A binder for this site on bacterial glutaredoxin faces a problem of mixed chemistry. Nonpolar side chains, which favor being covered, lie near charged side chains and exposed backbone groups, which give up their water at a cost unless they find new partners. One small protein surface must accommodate both kinds of group.

The target sequence is: MNPSDQTHSPGADPFDDGVDVLLVTSRACHLCEQAKDVLERLSGDYPLTWREVDMASSEGSAIVRSSRARFPPMIVVAGQFYGYGRLSEKKLRKDLERLMKET

The starting design, a minibinder of 89 residues, is: LSHNMTRRIARRIRRLLRILRRIHREFRRAHPGPHTREVREHNEFLLFIVNTFLPILYYLLDRETDPDNRRLIKQAIKMANDLFDEINA

In silico complex, binder last:
Amino acid sequence: MNPSDQTHSPGADPFDDGVDVLLVTSRACHLCEQAKDVLERLSGDYPLTWREVDMASSEGSAIVRSSRARFPPMIVVAGQFYGYGRLSEKKLRKDLERLMKET
Amino acid sequence: LSHNMTRRIARRIRRLLRILRRIHREFRRAHPGPHTREVREHNEFLLFIVNTFLPILYYLLDRETDPDNRRLIKQAIKMANDLFDEINA
């Protein structure tokens, strides 16, 4: 079974230019739950999809090692390390609007 | 942690947050314009401190059963979040 999302698949919707967010989390993490709430709200207002990975996983731990993050969550926006700790909905909203203009 | 130690930690963090808020407000009054490199570096430093306090406060809250201590910890969390929002305003 092939992945349904290949780079520049034939017949792709020309308006499929959303922003992908990766949230690196841990157990018993209040700030992680707060970040999920923020991302869920923003996904209702913007073409934003997000997924969660555990910081102990191979993907999550690679992000932890490559960042200067001190505490979860770590947030990666459009493949670029965005920040860690408390996620600001107001700041991310502004940053998303800027990012979408630059594409 | 004992109830007395938790109370002392929460009170100390609250005092530090009040000091940081005053420092931030005085700094922004002196730098009222757009976010220059100096403003961004100041903000990043304060946000680093706040991001350090928040996990500690949530850890204490998860383990605290005394209602008065829980209220004190929640007040500190609110102060930390308010300062975070003020810095990112």
């Amino acid at each position: 079974m092939n992945p349904s999302d290949q780079t520049h698949s034939p017949g792709a919707d020309p308006f499929d230019d959303g922003v992908d967010v990766l949230l690196v989390t841990s157990r018993a993490c209040h700030l992680c739950e707060q970040a999920k709430d923020v991302l869920e709200r923003l996904s209702g207002d913007y073409p934003l999809t997000w997924r969660e990975v555990d910081m102990a996983s191979s993907e999550g731990s690679a992000i932890v090692r490559s960042s200067r993050a001190r505490f979860p969550p770590m947030i990666v926006v459009a493949g670029q390390f965005y920040g860690y700790g408390r996620l600001s909905e107001k700041k991310l909203r502004k940053d998303l609007e800027r990012l979408m203009k630059e594409t | 942690l004992s109830h007395n130690m938790t109370r002392r930690i929460a009170r100390r963090i609250r005092r530090l947050l009040r000091i940081l808020r005053r420092i931030h407000r005085e700094f922004r009054r002196a730098h009222p314009g757009p976010h220059t490199r100096e403003v961004r570096e100041h903000n990043e430093f304060l946000l680093f401190i706040v991001n350090t306090f928040l996990p500690i406060l949530y850890y204490l809250l998860d383990r605290e059963t005394d209602p008065d201590n829980r209220r004190l910890i929640k007040q500190a969390i609110k102060m930390a979040n308010d300062l975070f929002d003020e810095i990112n305003a």

Every structure and every judgment about binding here comes from computation, and none from experiment.

In the starting model, the binder meets the target with its second and third helices. On helix 2, Asn51 hydrogen-bonds to the backbone of target Tyr84 and Arg86, while binder residues Thr52, Leu54, Pro55, Tyr58 and Asp62 together cover target Phe71, Leu31 and His30. On helix 3, Asn81, Phe84 and Asp85 gather around target Arg86. Each mutant is made from, and compared with, the best design so far, called the reference. At first this is the starting design.

Consider Y58S, on helix 2, where the binder's tyrosine rests against target His30 and Leu31. The replacement is predicted to be very harmful. The mutant cannot be placed on the target with confidence, so the contacts of serine are unknown. A reasonable inference is that so short and polar a side chain cannot cover the surface that tyrosine covers.

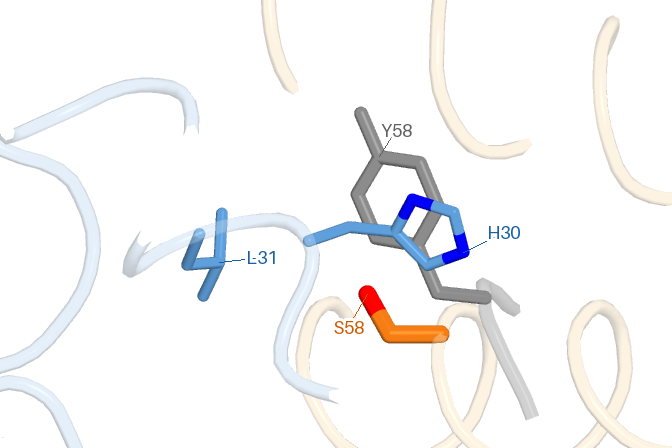
The Y58S replacement beside target His30 and Leu31, with the old side chain in gray, the new one in orange and the target's residues in blue. In every panel, a dashed line is a polar contact in that particular model; the text follows the consensus of the predictions, so the two can differ.

One turn along the helix, D62R replaces an aspartate that lies against target His30 and hydrogen-bonds to it. This change is predicted to destabilize the complex. The arginine only grazes target Ala28, and binder Leu54 loses its contact with target Leu31. A short carboxylate can accept a hydrogen bond from histidine, a role that the long, positive arginine is probably unable to fill.

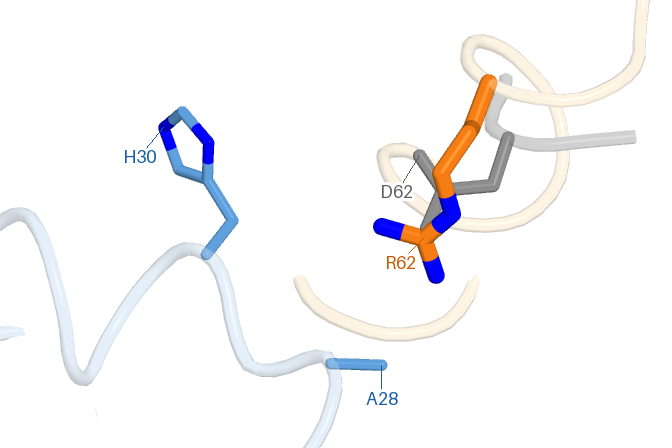
The D62R replacement, shown with target Ala28 and His30.

Near the end of helix 3, N88V alters an asparagine that makes only glancing contact with target Ser88 and Lys91. The prediction is that the replacement is harmful. Valine does settle against target Lys91, so the contacts do not explain the result. Its branched side chain may suit a helix end or these polar surroundings poorly.

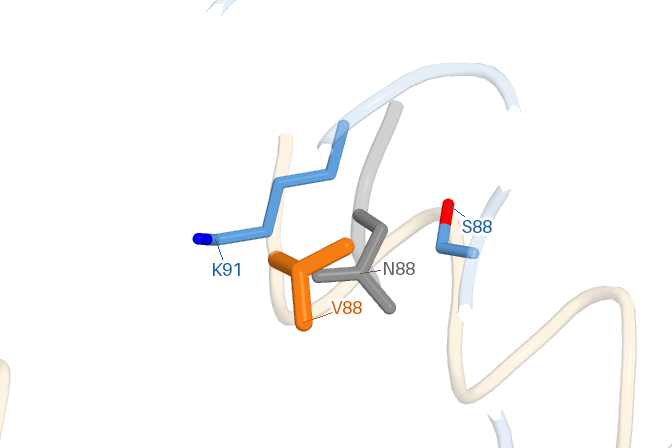
Target Ser88 and Lys91 near the binder's N88V replacement.

The mutant F84A removes a helix 3 ring that leans on target Arg86 and Ser88. It is predicted to destabilize the complex severely, and no reliable bound arrangement emerges. The flat face of a ring can cover much of an arginine side chain, whereas a methyl group presumably leaves a gap. The starting design remains the reference.

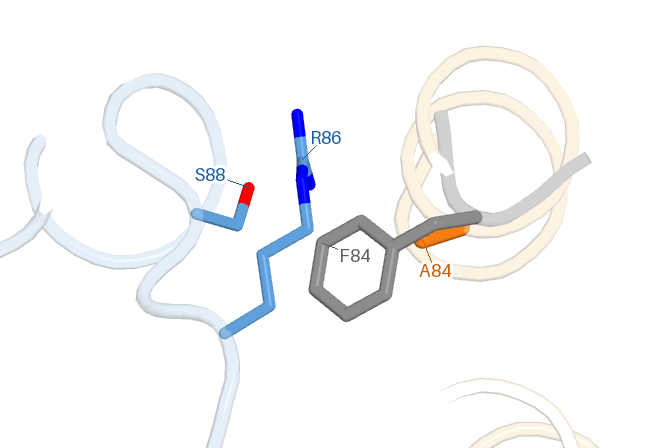
The F84A replacement with target Arg86 and Ser88.

At the binder's C terminus, A89D changes a loop alanine that just brushes target Lys90. The replacement is predicted to be helpful. Aspartate forms a salt bridge with that lysine, and the likely benefit is the placement of a negative charge beside a lysine-rich stretch of the target. This mutant becomes the reference, and A89D is carried forward.

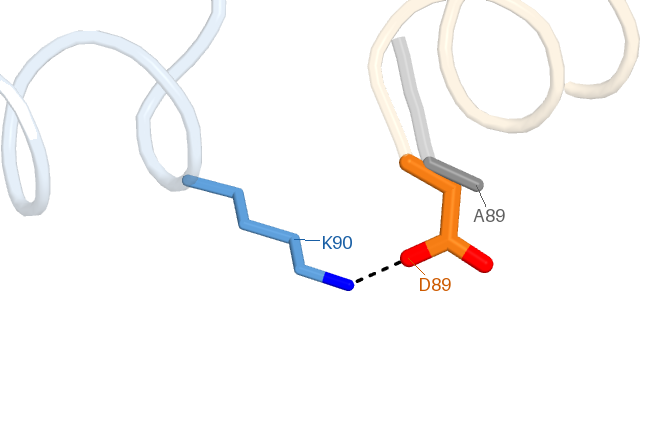
The A89D replacement next to target Lys90.

With F84H, the binder phenylalanine that lies against target Arg86 and Ser88 gives way to a smaller, polar ring. This is predicted to stabilize the complex. Histidine still rests on target Arg86, and it adds hydrogen bonds to both the side chain and the backbone of that residue. Its neighbors adjust as well: binder Asn81 closes against the same arginine, binder Asp85 hydrogen-bonds to target Ser88, and binder Asn88 meets target Lys91, although binder Pro55 loses touch with target Phe71. Histidine seems to keep the flat shape that alanine lacks while offering polar atoms that phenylalanine cannot. The reference now carries F84H and A89D.

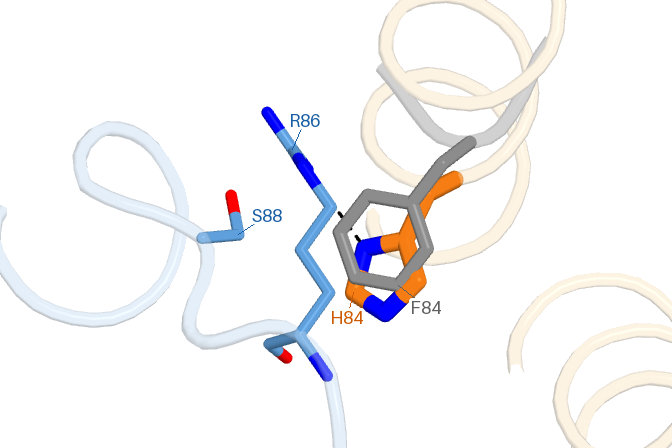
The F84H replacement, shown with target Arg86 and Ser88.

In the middle of helix 2, P55I replaces a proline that now contacts only target Leu31. The change is predicted to be helpful. Isoleucine lies against target Phe71 instead, and binder Asn51 also gains contact with that ring. A larger nonpolar side chain probably reaches the phenylalanine more easily, and removing proline restores a backbone NH that may steady the helix. P55I joins the other two replacements in the reference.

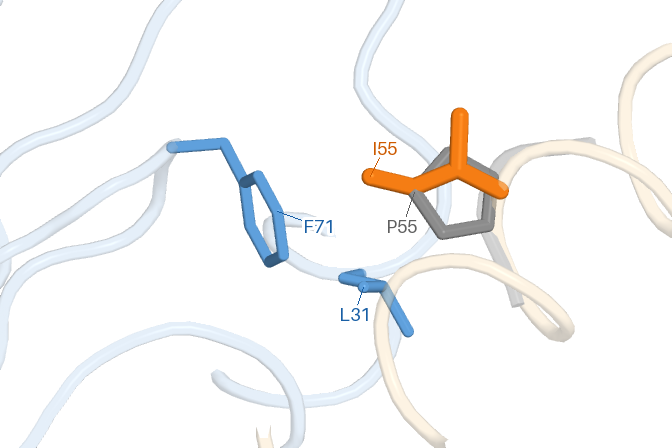
Target Leu31 and Phe71 around the P55I replacement.

The mutant H84I puts an aliphatic side chain in place of the binder histidine, which covers target Arg86 and hydrogen-bonds to its side chain and backbone. A large destabilization of the complex is predicted. Isoleucine still touches the arginine but makes neither hydrogen bond, and binder Leu54 parts from target Leu31. Taken together, the variants at this position suggest that nonpolar contact is not the whole requirement, and that a flat ring with polar atoms fits best.

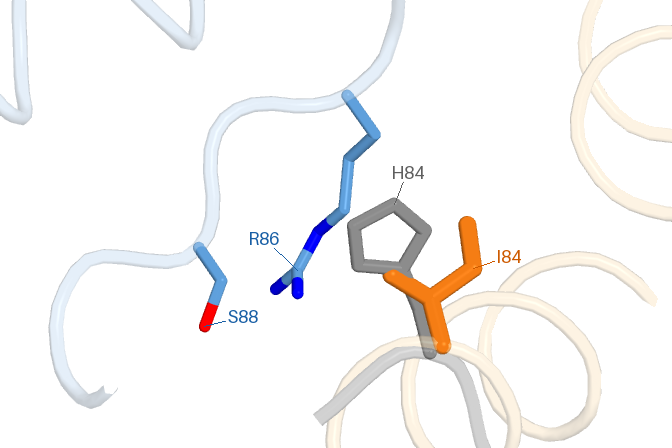
The H84I replacement beside target Arg86 and Ser88.

On helix 1, N4R changes an asparagine that has no persistent contact with the target. It is predicted to be harmless, with no evident gain. Arginine finds no lasting partner on the target either, which probably explains the indifference, and the reference keeps its asparagine.

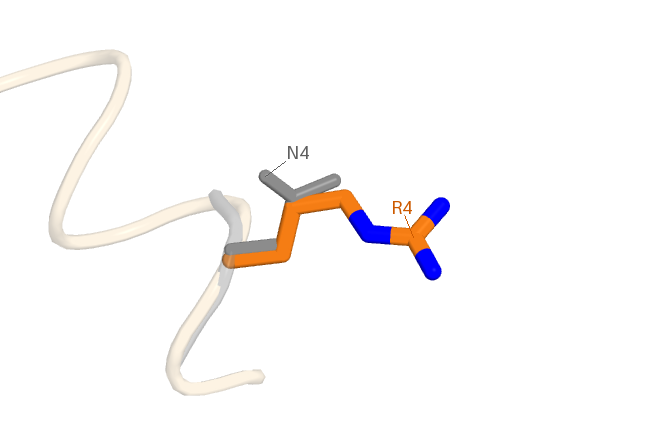
The N4R replacement, with no target residue near enough to be drawn.

Back on helix 3, N81W replaces an asparagine that sits against target Arg86 and hydrogen-bonds to it. Tryptophan here is predicted to be very harmful. The model gives no trustworthy placement of the binder, so new contacts cannot be assigned. The bulky indole may crowd the arginine while removing the amide that bonds to it.

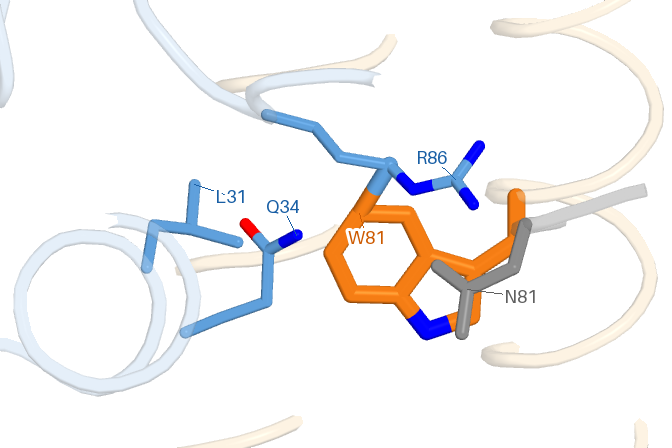
The N81W replacement with target Leu31, Gln34 and Arg86.

In D85L, leucine takes the place of a helix 3 aspartate that forms a salt bridge with target Arg86 and a hydrogen bond with target Ser88. The mutant is predicted to destabilize the complex greatly, and its position on the target is uncertain. A leucine side chain can make neither interaction, so the likely cause is that the arginine loses its countercharge and the serine its partner.

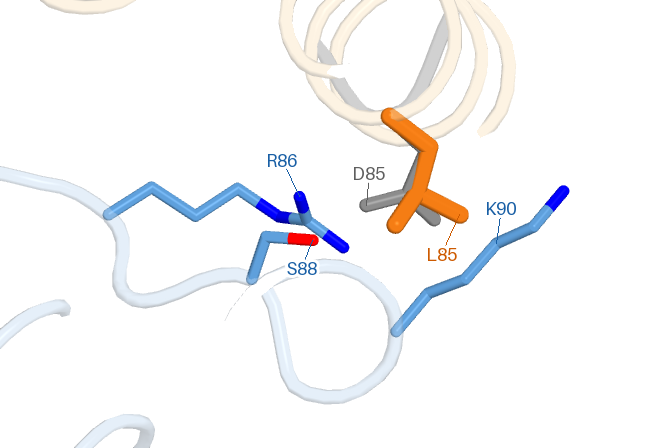
The D85L mutant laid onto the pose of the earlier design, with target Arg86, Ser88 and Lys90.

The replacement N81Y offers a phenol in place of the binder amide that touches and hydrogen-bonds to target Arg86. It is predicted to be harmful, though less so than tryptophan. Tyrosine lies against target Gln34 and Arg86, but the hydrogen bond is gone. Both aromatic mutants point to a position where a compact polar group is worth more than added surface, and asparagine stays.

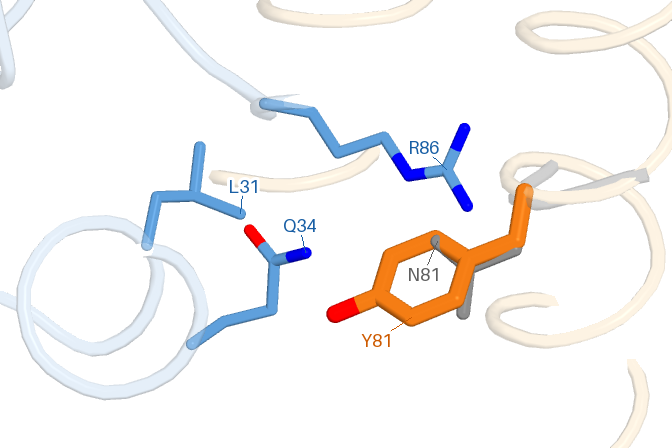
Target Leu31, Gln34 and Arg86 around the N81Y replacement.

On helix 2, Y58M exchanges the tyrosine, which in the present reference rests on target His30, for a flexible thioether. The exchange is predicted to be harmless. Methionine contacts target His30 and Leu31, and binder Ile55 also reaches that leucine. Against these gains, binder Leu54 loses the leucine and binder Asp62 loses its hydrogen bond to target His30. Set beside the serine mutant, this suggests that the position needs a sizable, largely nonpolar side chain that need not be aromatic. With no net advantage, the replacement is not kept.

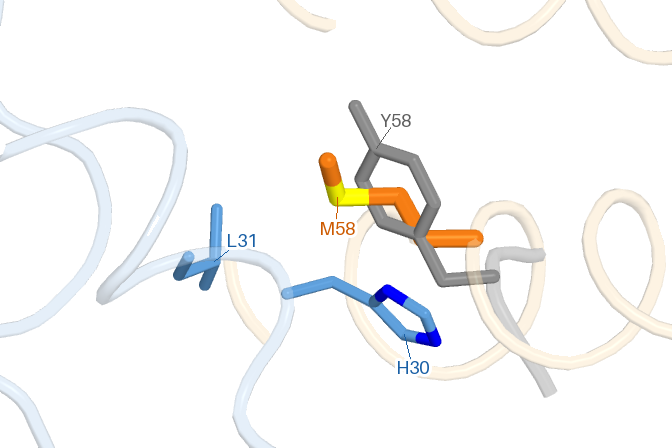
The Y58M replacement, shown with target His30 and Leu31.

The mutant N51V alters a helix 2 asparagine that contacts target Phe71 and Gly85 and hydrogen-bonds to the backbone of target Arg86. The predicted stability of the complex is about the same. Valine keeps the contacts with the phenylalanine and glycine but lacks the hydrogen bond, and binder His84 also loses its bond to that backbone. Perhaps the easier burial of a nonpolar side chain offsets these losses. The reference is unchanged.

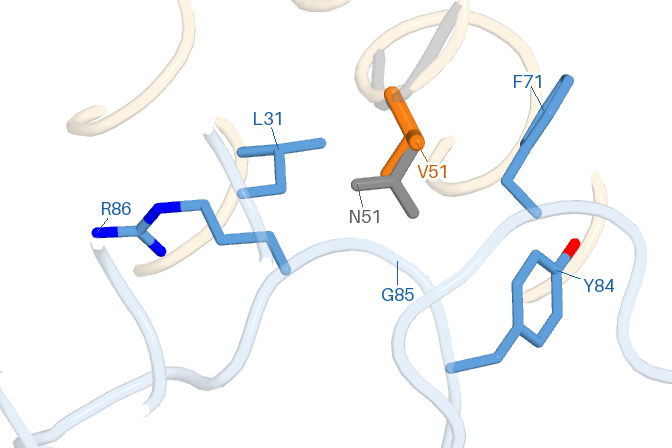
The N51V replacement among target Leu31, Phe71, Tyr84, Gly85 and Arg86.

A turn earlier in the helix, F48L replaces a phenylalanine that lies across target Arg70 and Phe71. Leucine is predicted to be harmless but no improvement, and it is not adopted. It touches the same loop residues, which implies that nonpolar bulk serves here with or without a ring.

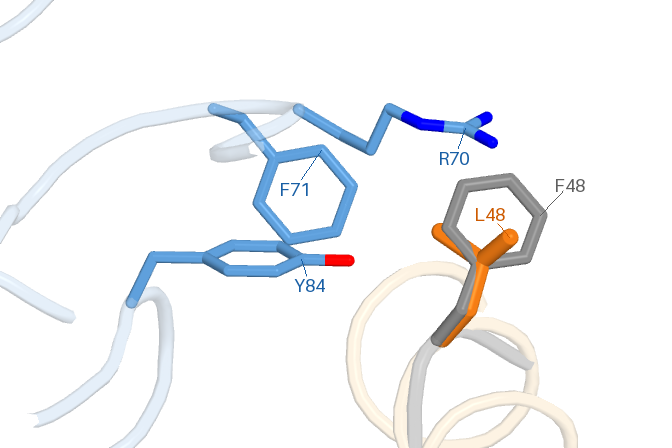
The F48L replacement with target Arg70, Phe71 and Tyr84.

In I55M, an unbranched side chain replaces the binder isoleucine that rests on target Phe71. The change is predicted neither to stabilize nor to destabilize the complex appreciably. Methionine meets the same ring. Both residues provide nonpolar reach and the backbone NH that proline lacks, which may be why they behave alike, and isoleucine is retained.

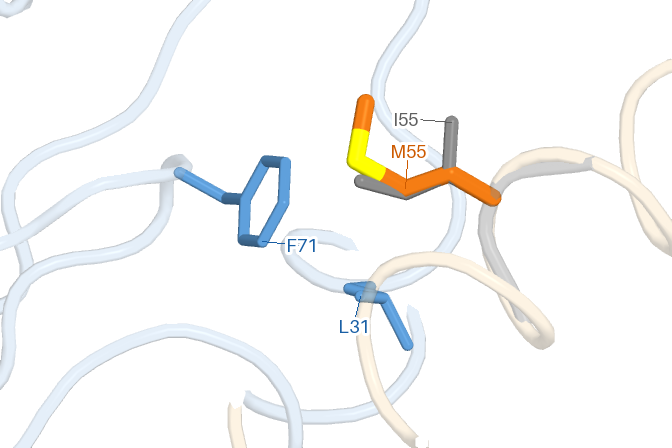
The I55M replacement beside target Leu31 and Phe71.

The best design overall therefore carries P55I, F84H and A89D. It is predicted to form a far more favorable complex than the starting design, and its interface is modelled with confidence. In this model binder Asp89 pairs with target Lys94 rather than Lys90, so the acid may be responding to the positive neighborhood more than to one particular lysine.

Its sequence is: LSHNMTRRIARRIRRLLRILRRIHREFRRAHPGPHTREVREHNEFLLFIVNTFLIILYYLLDRETDPDNRRLIKQAIKMANDLHDEIND

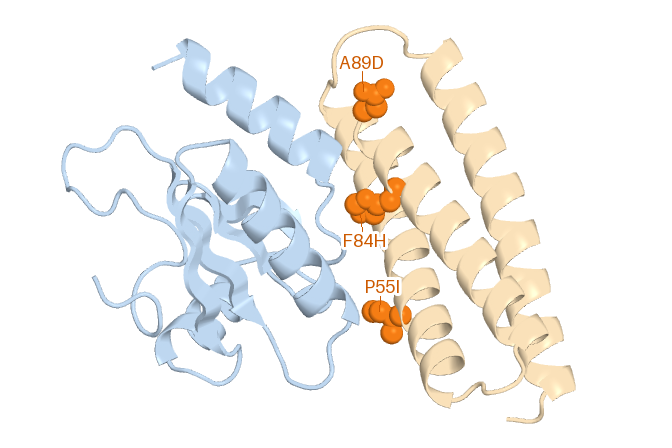
The whole final complex, with the target in pale blue, the binder in pale orange and the side chains that differ from the start as orange spheres.

For this target, the predictions favor above all a binder that surrounds target Arg86 with well-fitted polar partners. On helix 3 these are a compact amide at position 81, a flat ring able to hydrogen-bond at 84, and a carboxylate at 85. A further acid at binder position 89 suits the nearby target lysines. On helix 2, the predictions favor sizable, largely nonpolar side chains at 48, 55 and 58, which join binder Leu54 in covering target Phe71, Leu31 and His30, and an aspartate at 62 to pair with that histidine. Exact identity appears to matter less along much of this helix, since leucine at 48, valine at 51 and methionine at 55 or 58 are each tolerated singly.

The replacements that the predictions disfavor in the binder are large aromatics at 81, alanine or isoleucine at 84, leucine in place of the acid at 85, valine at 88, serine at 58 and arginine at 62, and they prefer isoleucine to proline at 55. The favored design gives the target's nonpolar patch ample cover while keeping its arginine supplied with hydrogen bonds and a countercharge.